# Fitting an antibody to a charged patch on ribonuclease P protein component 2

How can an antibody grip a surface crowded with charges that water already solvates well? This site on archaeal ribonuclease P protein component 2 mixes acidic loops with lysines and a few hydrophobic side chains, and any polar group a binder buries needs a new partner. All structures and outcomes here come from computation, with nothing measured at the bench.

Target: MKPMLPTLKEKKRYIVFEIISDEKISSILAKKTISDDCLKFLGELGVSRSGLMIISDQFKDNIGIVKANNKYVDEVKTALSLIKKIDNKKVIVNTIGVSGTLKKAKIKFIEKMEAK

Starting antibody: VH: EVQLQQSGPELVQPGASVKISCKTSGYRANRYRMHWVKQSHGKSLEWIGGISPRTDETSYKQSFKDKATLTVDKSSSTAYMELNSLTSEDSAVYYCATSSLSYWGQGTLVTVSA VL: DILLTQSPAILSVSPGERVSFSCRASQSVRYNLHWFQQRINGSPRLLIEYALERASGIPSRFSGSGSGTDFTLTINSVESEDIADYYCQQDYTTVHTFGSGTKLEIK

Predicted starting complex, target first:
């Protein structure tokens, strides 16, 4: 495989989101709904171009992380915000923050979970 | 860690009312719906209803709609269930539970004397 | 209301045996089926959430399977501390329901 030139390398962003709901949502159901709804909202091409990937092992207490190309962050945030229900439960999906590394995203996630 | 501490046992007369408290402590514990569950001696668990601490929205099993009233005091992180017009059939252990029933209180025994 | 039917009412097994608990819903609850253990004089304890996911701190001998209307809780090697009542519960609809329970006995 040819090494990728630096100017062609896609930069990744980590989008931290929260599912606002009266109930704790399973990681399996959240992942499935996000995948399905983002495909509906962005289309096959949009999902492919964004490189959208749910970081499923980081989903806990309705807070999770998705990875996407930096050029498509706003589109992915919009797609997430359009999710209105998960498993027959009304939800609001809100973006907490965006970072350039998973480590920074986890720090923001951890800080959010420290509620006192 | 999340803890739910319920008020102590109640011995009450028929026709009276009782108000059970459920105080929540711990990380992120009071953001999810508080549920209340009845268990008569030697019998199964029965969902009574739930209340959102965010919106105060309540939902009840139909059979409890006129029996139980759920409230929440956000400033003290305490949920309440009031049972009215008590009869011997209301004698049971009552539980509160939250975070999709991941955390349960210790139970409150209500005994309605004859 | 969604009816949850648990069978059998009583399971009696020897230590080390594999046991399975059945829960059937009157209509699909997708994955919104949860399993609880209740020991004598204890509060219910969440074992399996969303049909498949073992709750924090639950030993690996416990597992869940199924979706829709048919669900199974399995203990692959029963221990004496597993003597308890086991309940399924659904939260797919606004009105939640519990099954009638299955009592596990050790012979």
């Amino acid at each position: 495989m040819k090494p990728m030139l630096p100017t062609l390398k896609e930069k990744k962003r980590y989008i931290v989101f929260e599912i606002i709901s009266d109930e704790k949502i399973s990681s399996i159901l959240a992942k499935k709904t996000i995948s399905d709804d983002c495909l509906k909202f962005l289309g096959e091409l949009g999902v492919s171009r964004s490189g959208l990937m749910i970081i499923s092992d980081q989903f806990k207490d309705n807070i999770g992380i998705v990875k996407a190309n930096n050029k498509y962050v706003d589109e992915v945030k919009t797609a997430l915000s359009l999710i209105k229900k998960i498993d027959n439960k009304k939800v609001i999906v809100n973006t907490i923050g965006v970072s350039g590394t998973l480590k920074k995203a986890k720090i923001k996630f951890i800080e959010k979970m420290e509620a006192k | 860690e999340v803890q739910l501490q319920q008020s102590g046992p109640e011995l009450v007369q028929p026709g009276a009312s009782v108000k059970i408290s459920c105080k929540t402590s711990g990380y992120r514990a009071n953001r999810y719906r508080m549920h209340w569950v009845k268990q008569s001696h030697g019998k199964s668990l029965e969902w009574i209803g739930g209340i959102s601490p965010r919106t105060d929205e309540t939902s009840y099993k139909q059979s409890f709609k006129d029996k139980a009233t759920l409230t929440v005091d956000k400033s003290s992180s305490t949920a309440y269930m009031e049972l009215n017009s008590l009869t011997s059939e209301d004698s049971a252990v009552y539980y509160c539970a939250t975070s999709s029933l991941s955390y349960w209180g210790q139970g409150t025994l209500v005994t309605v004397s004859a | 209301d969604i009816l949850l039917t648990q069978s059998p009412a009583i399971l009696s097994v020897s230590p080390g045996e594999r046991v399975s608990f059945s829960c059937r819903a009157s209509q699909s609850v997708r994955y919104n089926l949860h399993w609880f253990q209740q020991r004598i004089n204890g509060s219910p304890r969440l074992l399996i959430e969303y049909a498949l996911e073992r709750a924090s701190g639950i030993p690996s001998r416990f597992s869940g399977s199924g979706s829709g209307t048919d669900f199974t809780l399995t203990i692959n090697s029963v221990e004496s501390e597993d003597i308890a009542d086991y309940y399924c519960q659904q939260d797919y609809t606004t009105v939640h329901t519990f099954g009638s329970g299955t009592k596990l006995e050790i012979k």

Numbering runs sequentially along each chain rather than following an antibody scheme. Antibody residues are marked heavy or light; all others are the target's. Each candidate is compared with the template, the best design so far.

## 1. What do heavy Y32W, light Y50E and light E53Y do?

Heavy Tyr32 lies against Asp22, Glu23, Lys24 and Asn62 and hydrogen-bonds to Asp61's backbone. Light Tyr50 bonds to Lys24's backbone and covers Ile25, Ser26 and Leu29, while light Glu53 touches Ile28.

The predicted effect is negative. Heavy Trp32 and light Tyr53 keep similar neighbours, but both backbone bonds disappear. Light Glu50 also sits near Asp87, which probably repels it.

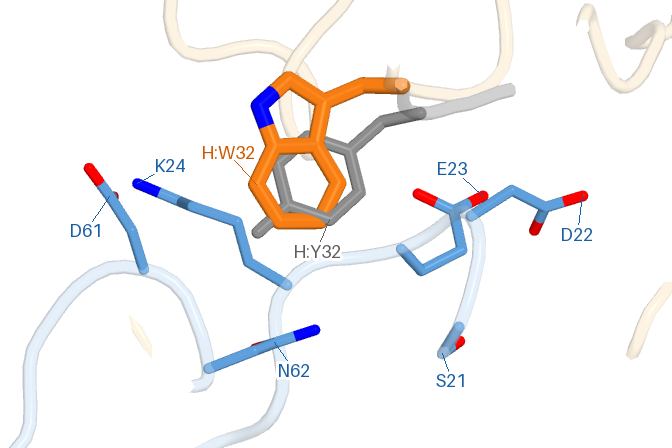
Heavy Y32W beside Asp22 to Lys24 and Asp61, with the old side chain gray, the new one orange and target residues blue. The close-ups each come from a single predicted structure, whose polar contacts are dashed; only those that persist from model to model count as bonds in the text.

## 2. How do heavy Y32F, heavy S100T and light N32Y fare?

Heavy Tyr32 and heavy Ser100 bond to the backbones of Asp61 and Lys24 respectively, and light Asn32 bonds to Asp87.

This candidate is predicted to be advantageous and becomes the template. Heavy Phe32 rests against Asp61 and heavy Thr100 against Lys24, whose backbone now bonds to heavy Ser99. Light Tyr32 both bonds to and leans on Asp87. Closer packing may explain the shared gain.

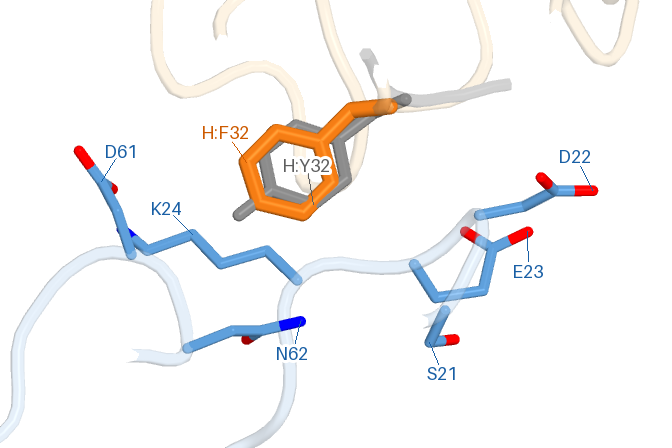
Heavy Y32F among Glu23, Lys24, Asp61 and Asn62.

## 3. What follows from heavy Y27F and S99K?

Heavy Tyr27 contacts Ile63, Met113 and Glu114; heavy Ser99 bonds to Glu23 and Lys24's backbone.

The pair is predicted to be severely damaging. Heavy Phe27 keeps the same contacts, whereas heavy Lys99 trades serine's bonds for a salt bridge to Asp61. Lysine may simply be too long to fit beside Lys24.

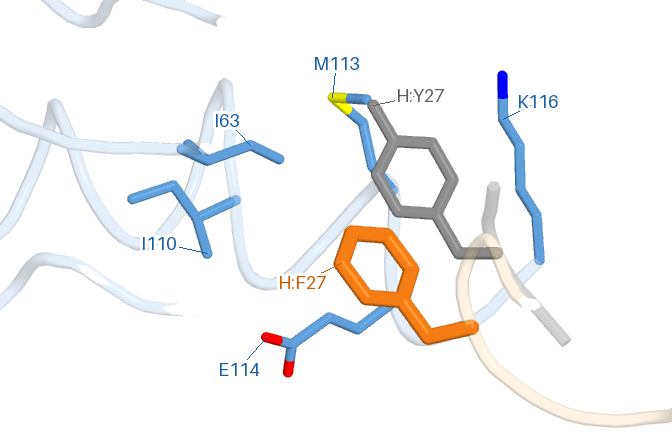
Heavy Y27F near Ile63, Met113 and Glu114.

## 4. What about heavy R31E with light S56G?

Heavy Arg31 forms a salt bridge with Glu18, and light Ser56 grazes Lys60.

The predicted effect is strongly negative. Heavy Glu31 only brushes Ser21, light Gly56 has no lasting contact, and heavy Arg28 loses its own bridge to Glu18. Placing an acid opposite an acidic strand is the likely cost.

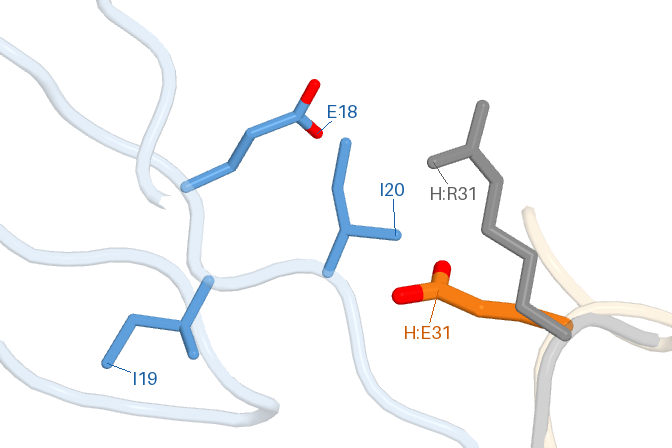
Heavy R31E beside Glu18, Ile19 and Ile20.

## 5. What happens with heavy S99A and light Y31I?

Heavy Ser99 bonds to Glu23 and Lys24's backbone, while light Tyr31 has no consistent partner.

These swaps are predicted to be advantageous, and both enter the template. Heavy Ala99 nestles against Lys24, heavy Thr100 takes over the backbone bond, and light Ile31 meets Leu29. The added nonpolar contact plausibly outweighs the lost hydroxyl.

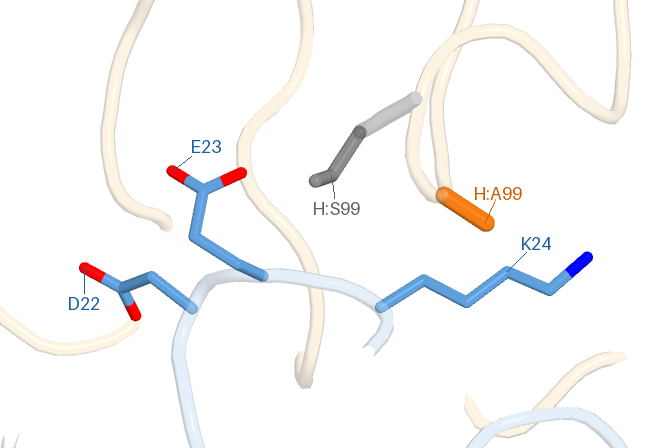
Heavy S99A beside Asp22, Glu23 and Lys24.

## 6. What if heavy F32Y and light Y32N restore the starting residues?

Heavy Phe32 sits among Glu23, Lys24, Asp61 and Asn62. Light Tyr32 bonds to Asp87 and lies against it and Lys89.

The reversal is predicted to be very damaging. Heavy Tyr32 touches Asp22 instead of Asp61, heavy Tyr103 also loses Asp61, and light Asn32 keeps only the hydrogen bond. Looser packing on either chain could be responsible.

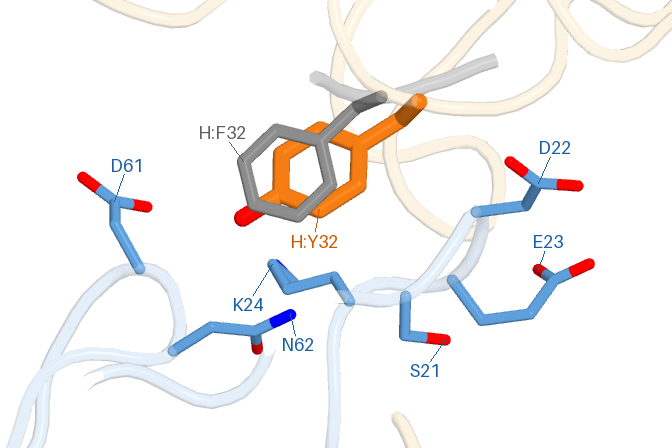
Heavy F32Y near Asp22 to Lys24, Asp61 and Asn62.

## 7. How do heavy R28D, heavy P53Y and light R30H play out?

Heavy Arg28 pairs with Glu18 and touches Ile63, light Arg30 pairs with Asp87, and heavy Pro53 has no regular contact.

The set is predicted to be tolerated, leaving the template unchanged. Heavy Asp28 makes a backbone bond with Ala115, while the other new residues find no partner. Fresh bonds to Asp61 from heavy Tyr27 and heavy Arg31 may offset the lost bridges.

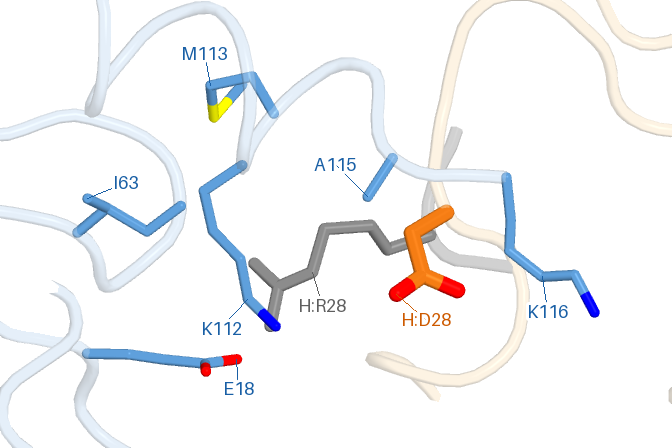
Heavy R28D with Glu18, Ile63 and Ala115.

## 8. What comes of heavy R28S and R54I?

Heavy Arg28 bridges to Glu18, and heavy Arg54 to Asp22.

The predicted effect is neutral, so the template stays. Heavy Ser28 bonds to Asp61, heavy Ile54 skims Asp22, and heavy Tyr27 picks up Glu18. Both arginines seem dispensable, perhaps because neighbours serve the same acids.

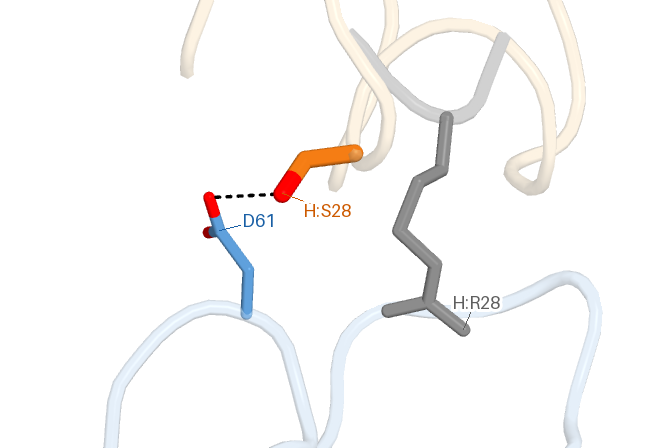
Heavy R28S beside Asp61, with the old binder overlaid on the new pose.

## 9. And heavy R28Y, heavy R54A and light Y32Q?

The arginines again start out paired with Glu18 and Asp22, and light Tyr32 contacts Asp87 and Lys89.

This candidate is predicted to be tolerated but is not adopted. Heavy Tyr28 bonds to Asp61, heavy Ala54 loses touch, and light Gln32 bonds to Lys89. A ring at light 32 thus looks optional, which points toward the heavy swap in candidate 6.

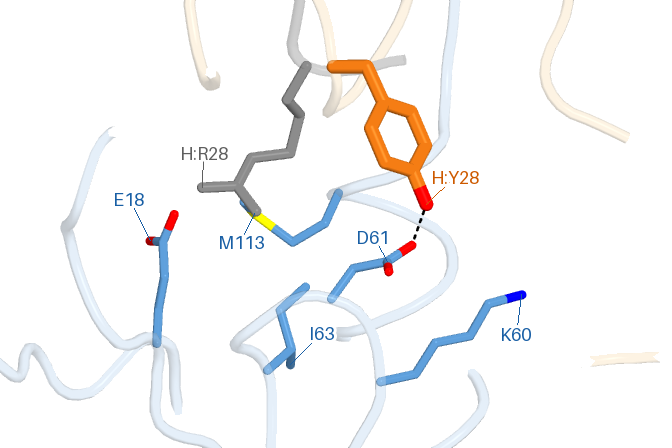
Heavy R28Y near Glu18, Asp61 and Ile63.

## 10. Where do heavy F32Y, heavy R33S and light Y32A lead?

Heavy Phe32 lies between Glu23 and Asp61, heavy Arg33 bridges to Asp22 and Glu23, and light Tyr32 contacts Asp87 and Lys89.

A large negative effect is predicted. Heavy Tyr32 gains bonds to Asp61, but heavy Ser33 retains only a backbone bond to Asp22, and light Ala32 disengages. Removing the acidic loop's countercharge probably contributes, although no candidate isolates that change.

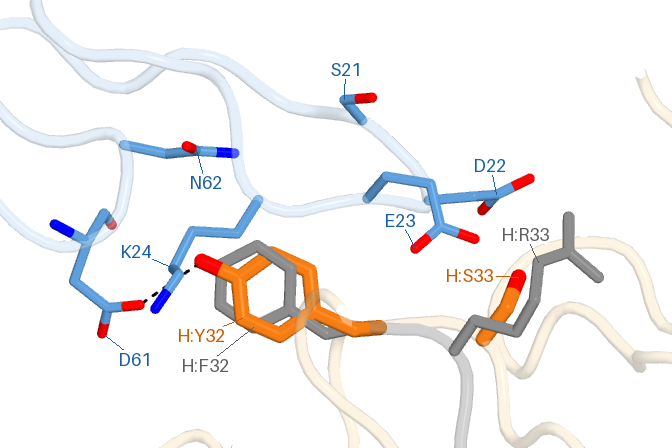
Heavy F32Y and R33S beside Asp22, Glu23 and Asp61.

## 11. What is the effect of light Y50D and L52A?

Light Tyr50 bonds to Lys24's backbone and covers Ile25 and Ser26; light Leu52 makes no sustained contact.

The swaps are predicted to be highly damaging. Light Asp50 reaches only Ser26, which light Glu53 lets go, and light Ala52 remains unengaged. The short acid apparently cannot span the stretch that tyrosine covers.

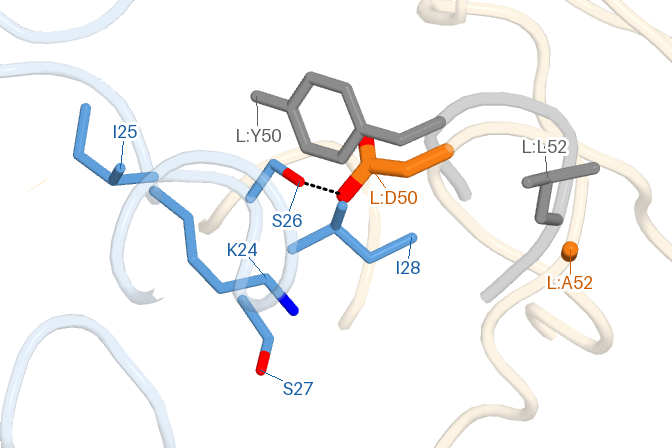
Light Y50D and L52A along Lys24 to Ile28.

## 12. How do light L52V, R54Q, D91S and H96W combine?

Light Asp91 sits near the like-charged Glu23, and the other old residues lack stable contacts.

The predicted effect is positive, and all four swaps join the template. Light Trp96 rests on Glu23 and light Val52 brushes Ile28, while light Gln54 and light Ser91 have no partner. Relieved repulsion and added packing around Glu23 are plausible causes, but cannot be separated.

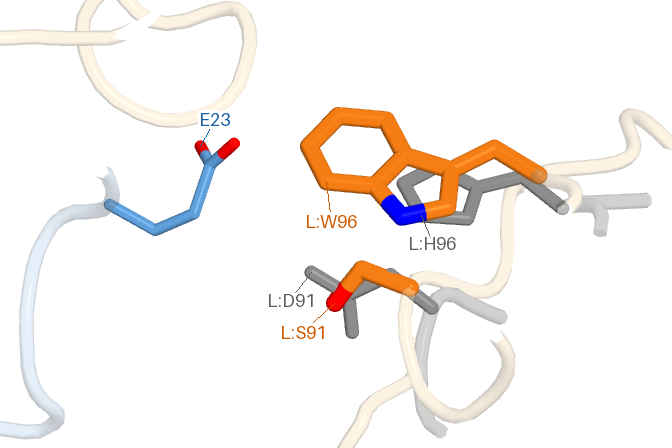
Light H96W and D91S around Glu23.

## 13. What changes with heavy Y27N, R31H and S102A?

Heavy Tyr27 touches Met113, heavy Arg31 engages Glu18, Ile63 and Asp61's backbone, and heavy Ser102 bonds to Lys24.

The swaps are predicted to be tolerated, and the template stands. Heavy Asn27 meets Lys116, heavy Ala102 grazes Lys24, and heavy His31 bonds to Glu18 and Ser21's backbone while touching Ile20. A hydrogen-bond donor may be enough for Glu18, something glutamate in candidate 4 does not supply.

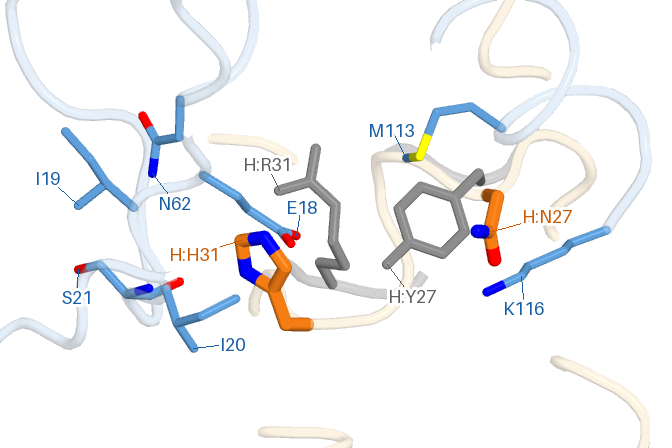
Heavy R31H and Y27N with Glu18, Ile20, Met113 and Lys116.

## 14. What do heavy T100A and light Y50L bring?

Both old residues bond to Lys24's backbone. Heavy Thr100 also bonds to Glu23, and light Tyr50 lies over Ile25 and Ser26.

The predicted effect is sharply negative. Heavy Ala100 touches Lys24 and keeps its backbone bond to Glu23, while light Leu50 turns to Leu29. Losing both hydroxyls probably leaves the loop's backbone covered without a polar partner.

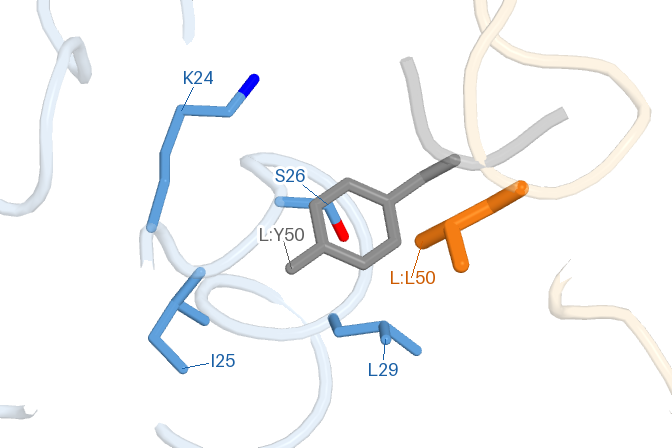
Light Y50L near Lys24, Ile25, Ser26 and Leu29.

## 15. How do light S56Y and Y92E compare?

Light Ser56 just reaches Lys60, and light Tyr92 has no persistent contact.

The pair is predicted to be tolerated and is not carried forward. Light Tyr56 settles against Lys60, while light Glu92 stays free. The contacts do not explain why the extra packing brings no gain.

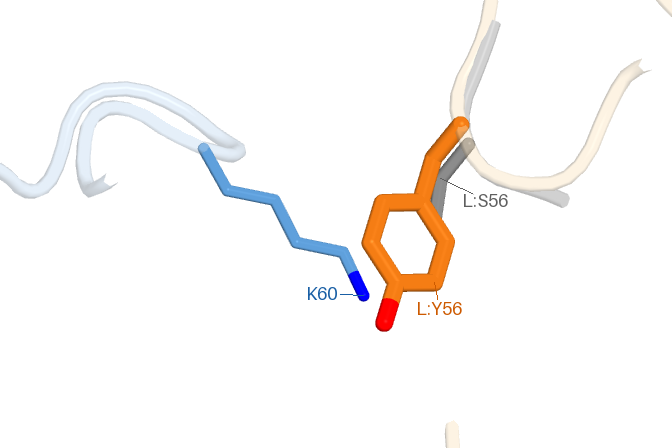
Light S56Y beside Lys60.

## 16. What results from light E53V and Y92F?

Light Glu53 bonds to Ser26 and the backbones of Ser27 and Ile28, where a helix begins. Light Tyr92 is unengaged.

This candidate is predicted to be damaging. Light Val53 only touches Ile28, and light Phe92 finds no partner. The likely loss is a carboxylate capping the helix's exposed NH groups, a job that tyrosine in candidate 1 is also poorly suited to.

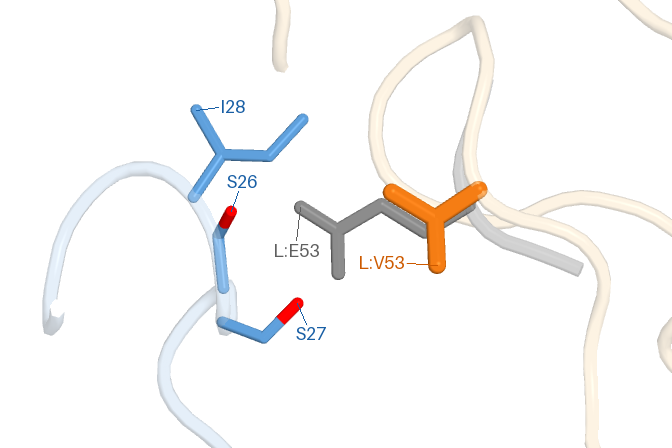
Light E53V beside Ser26, Ser27 and Ile28.

## What does this target want from a binder?

Candidate 12 is the best design overall, with a confidently modelled interface and a large predicted improvement over the start. It carries heavy Y32F, S99A and S100T, plus light Y31I, N32Y, L52V, R54Q, D91S and H96W.

Final antibody: VH: EVQLQQSGPELVQPGASVKISCKTSGYRANRFRMHWVKQSHGKSLEWIGGISPRTDETSYKQSFKDKATLTVDKSSSTAYMELNSLTSEDSAVYYCATATLSYWGQGTLVTVSA VL: DILLTQSPAILSVSPGERVSFSCRASQSVRIYLHWFQQRINGSPRLLIEYAVEQASGIPSRFSGSGSGTDFTLTINSVESEDIADYYCQQSYTTVWTFGSGTKLEIK

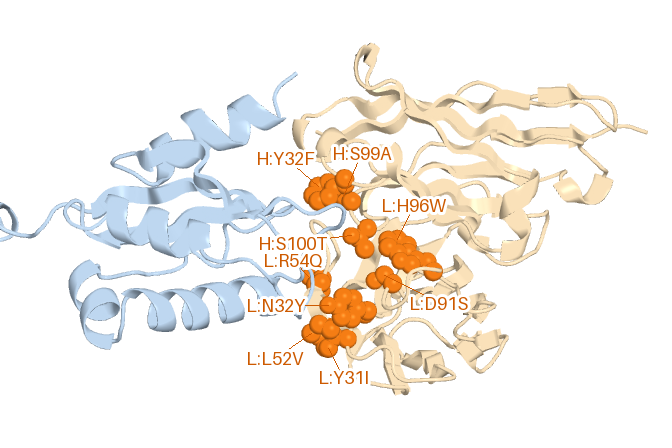
The final complex, with the target pale blue, the antibody pale orange and side chains that differ from the start as orange spheres.

Because swaps come in groups, individual roles remain inferences. The predictions favor surrounding the loop from Asp22 to Lys24, with arginine at heavy 33 for its acids, phenylalanine at heavy 32 for packing, and a small residue at heavy 99. They favor hydroxyls from heavy Thr100 and light Tyr50 for its backbone, and light Trp96 with a neutral light 91 near Glu23.

Farther out, they favor a hydrogen-bond donor at heavy 31, glutamate at light 53 for the helix end, isoleucine at light 31 against Leu29, and tyrosine or glutamine at light 32 to reach Lys89. Heavy 27, 28 and 54 accept varied chemistry. The predictions argue against acids at heavy 31 or light 50, lysine at heavy 99, and nonpolar replacements for the side chains at heavy 100, light 50 and light 53 that bond to the target's backbone.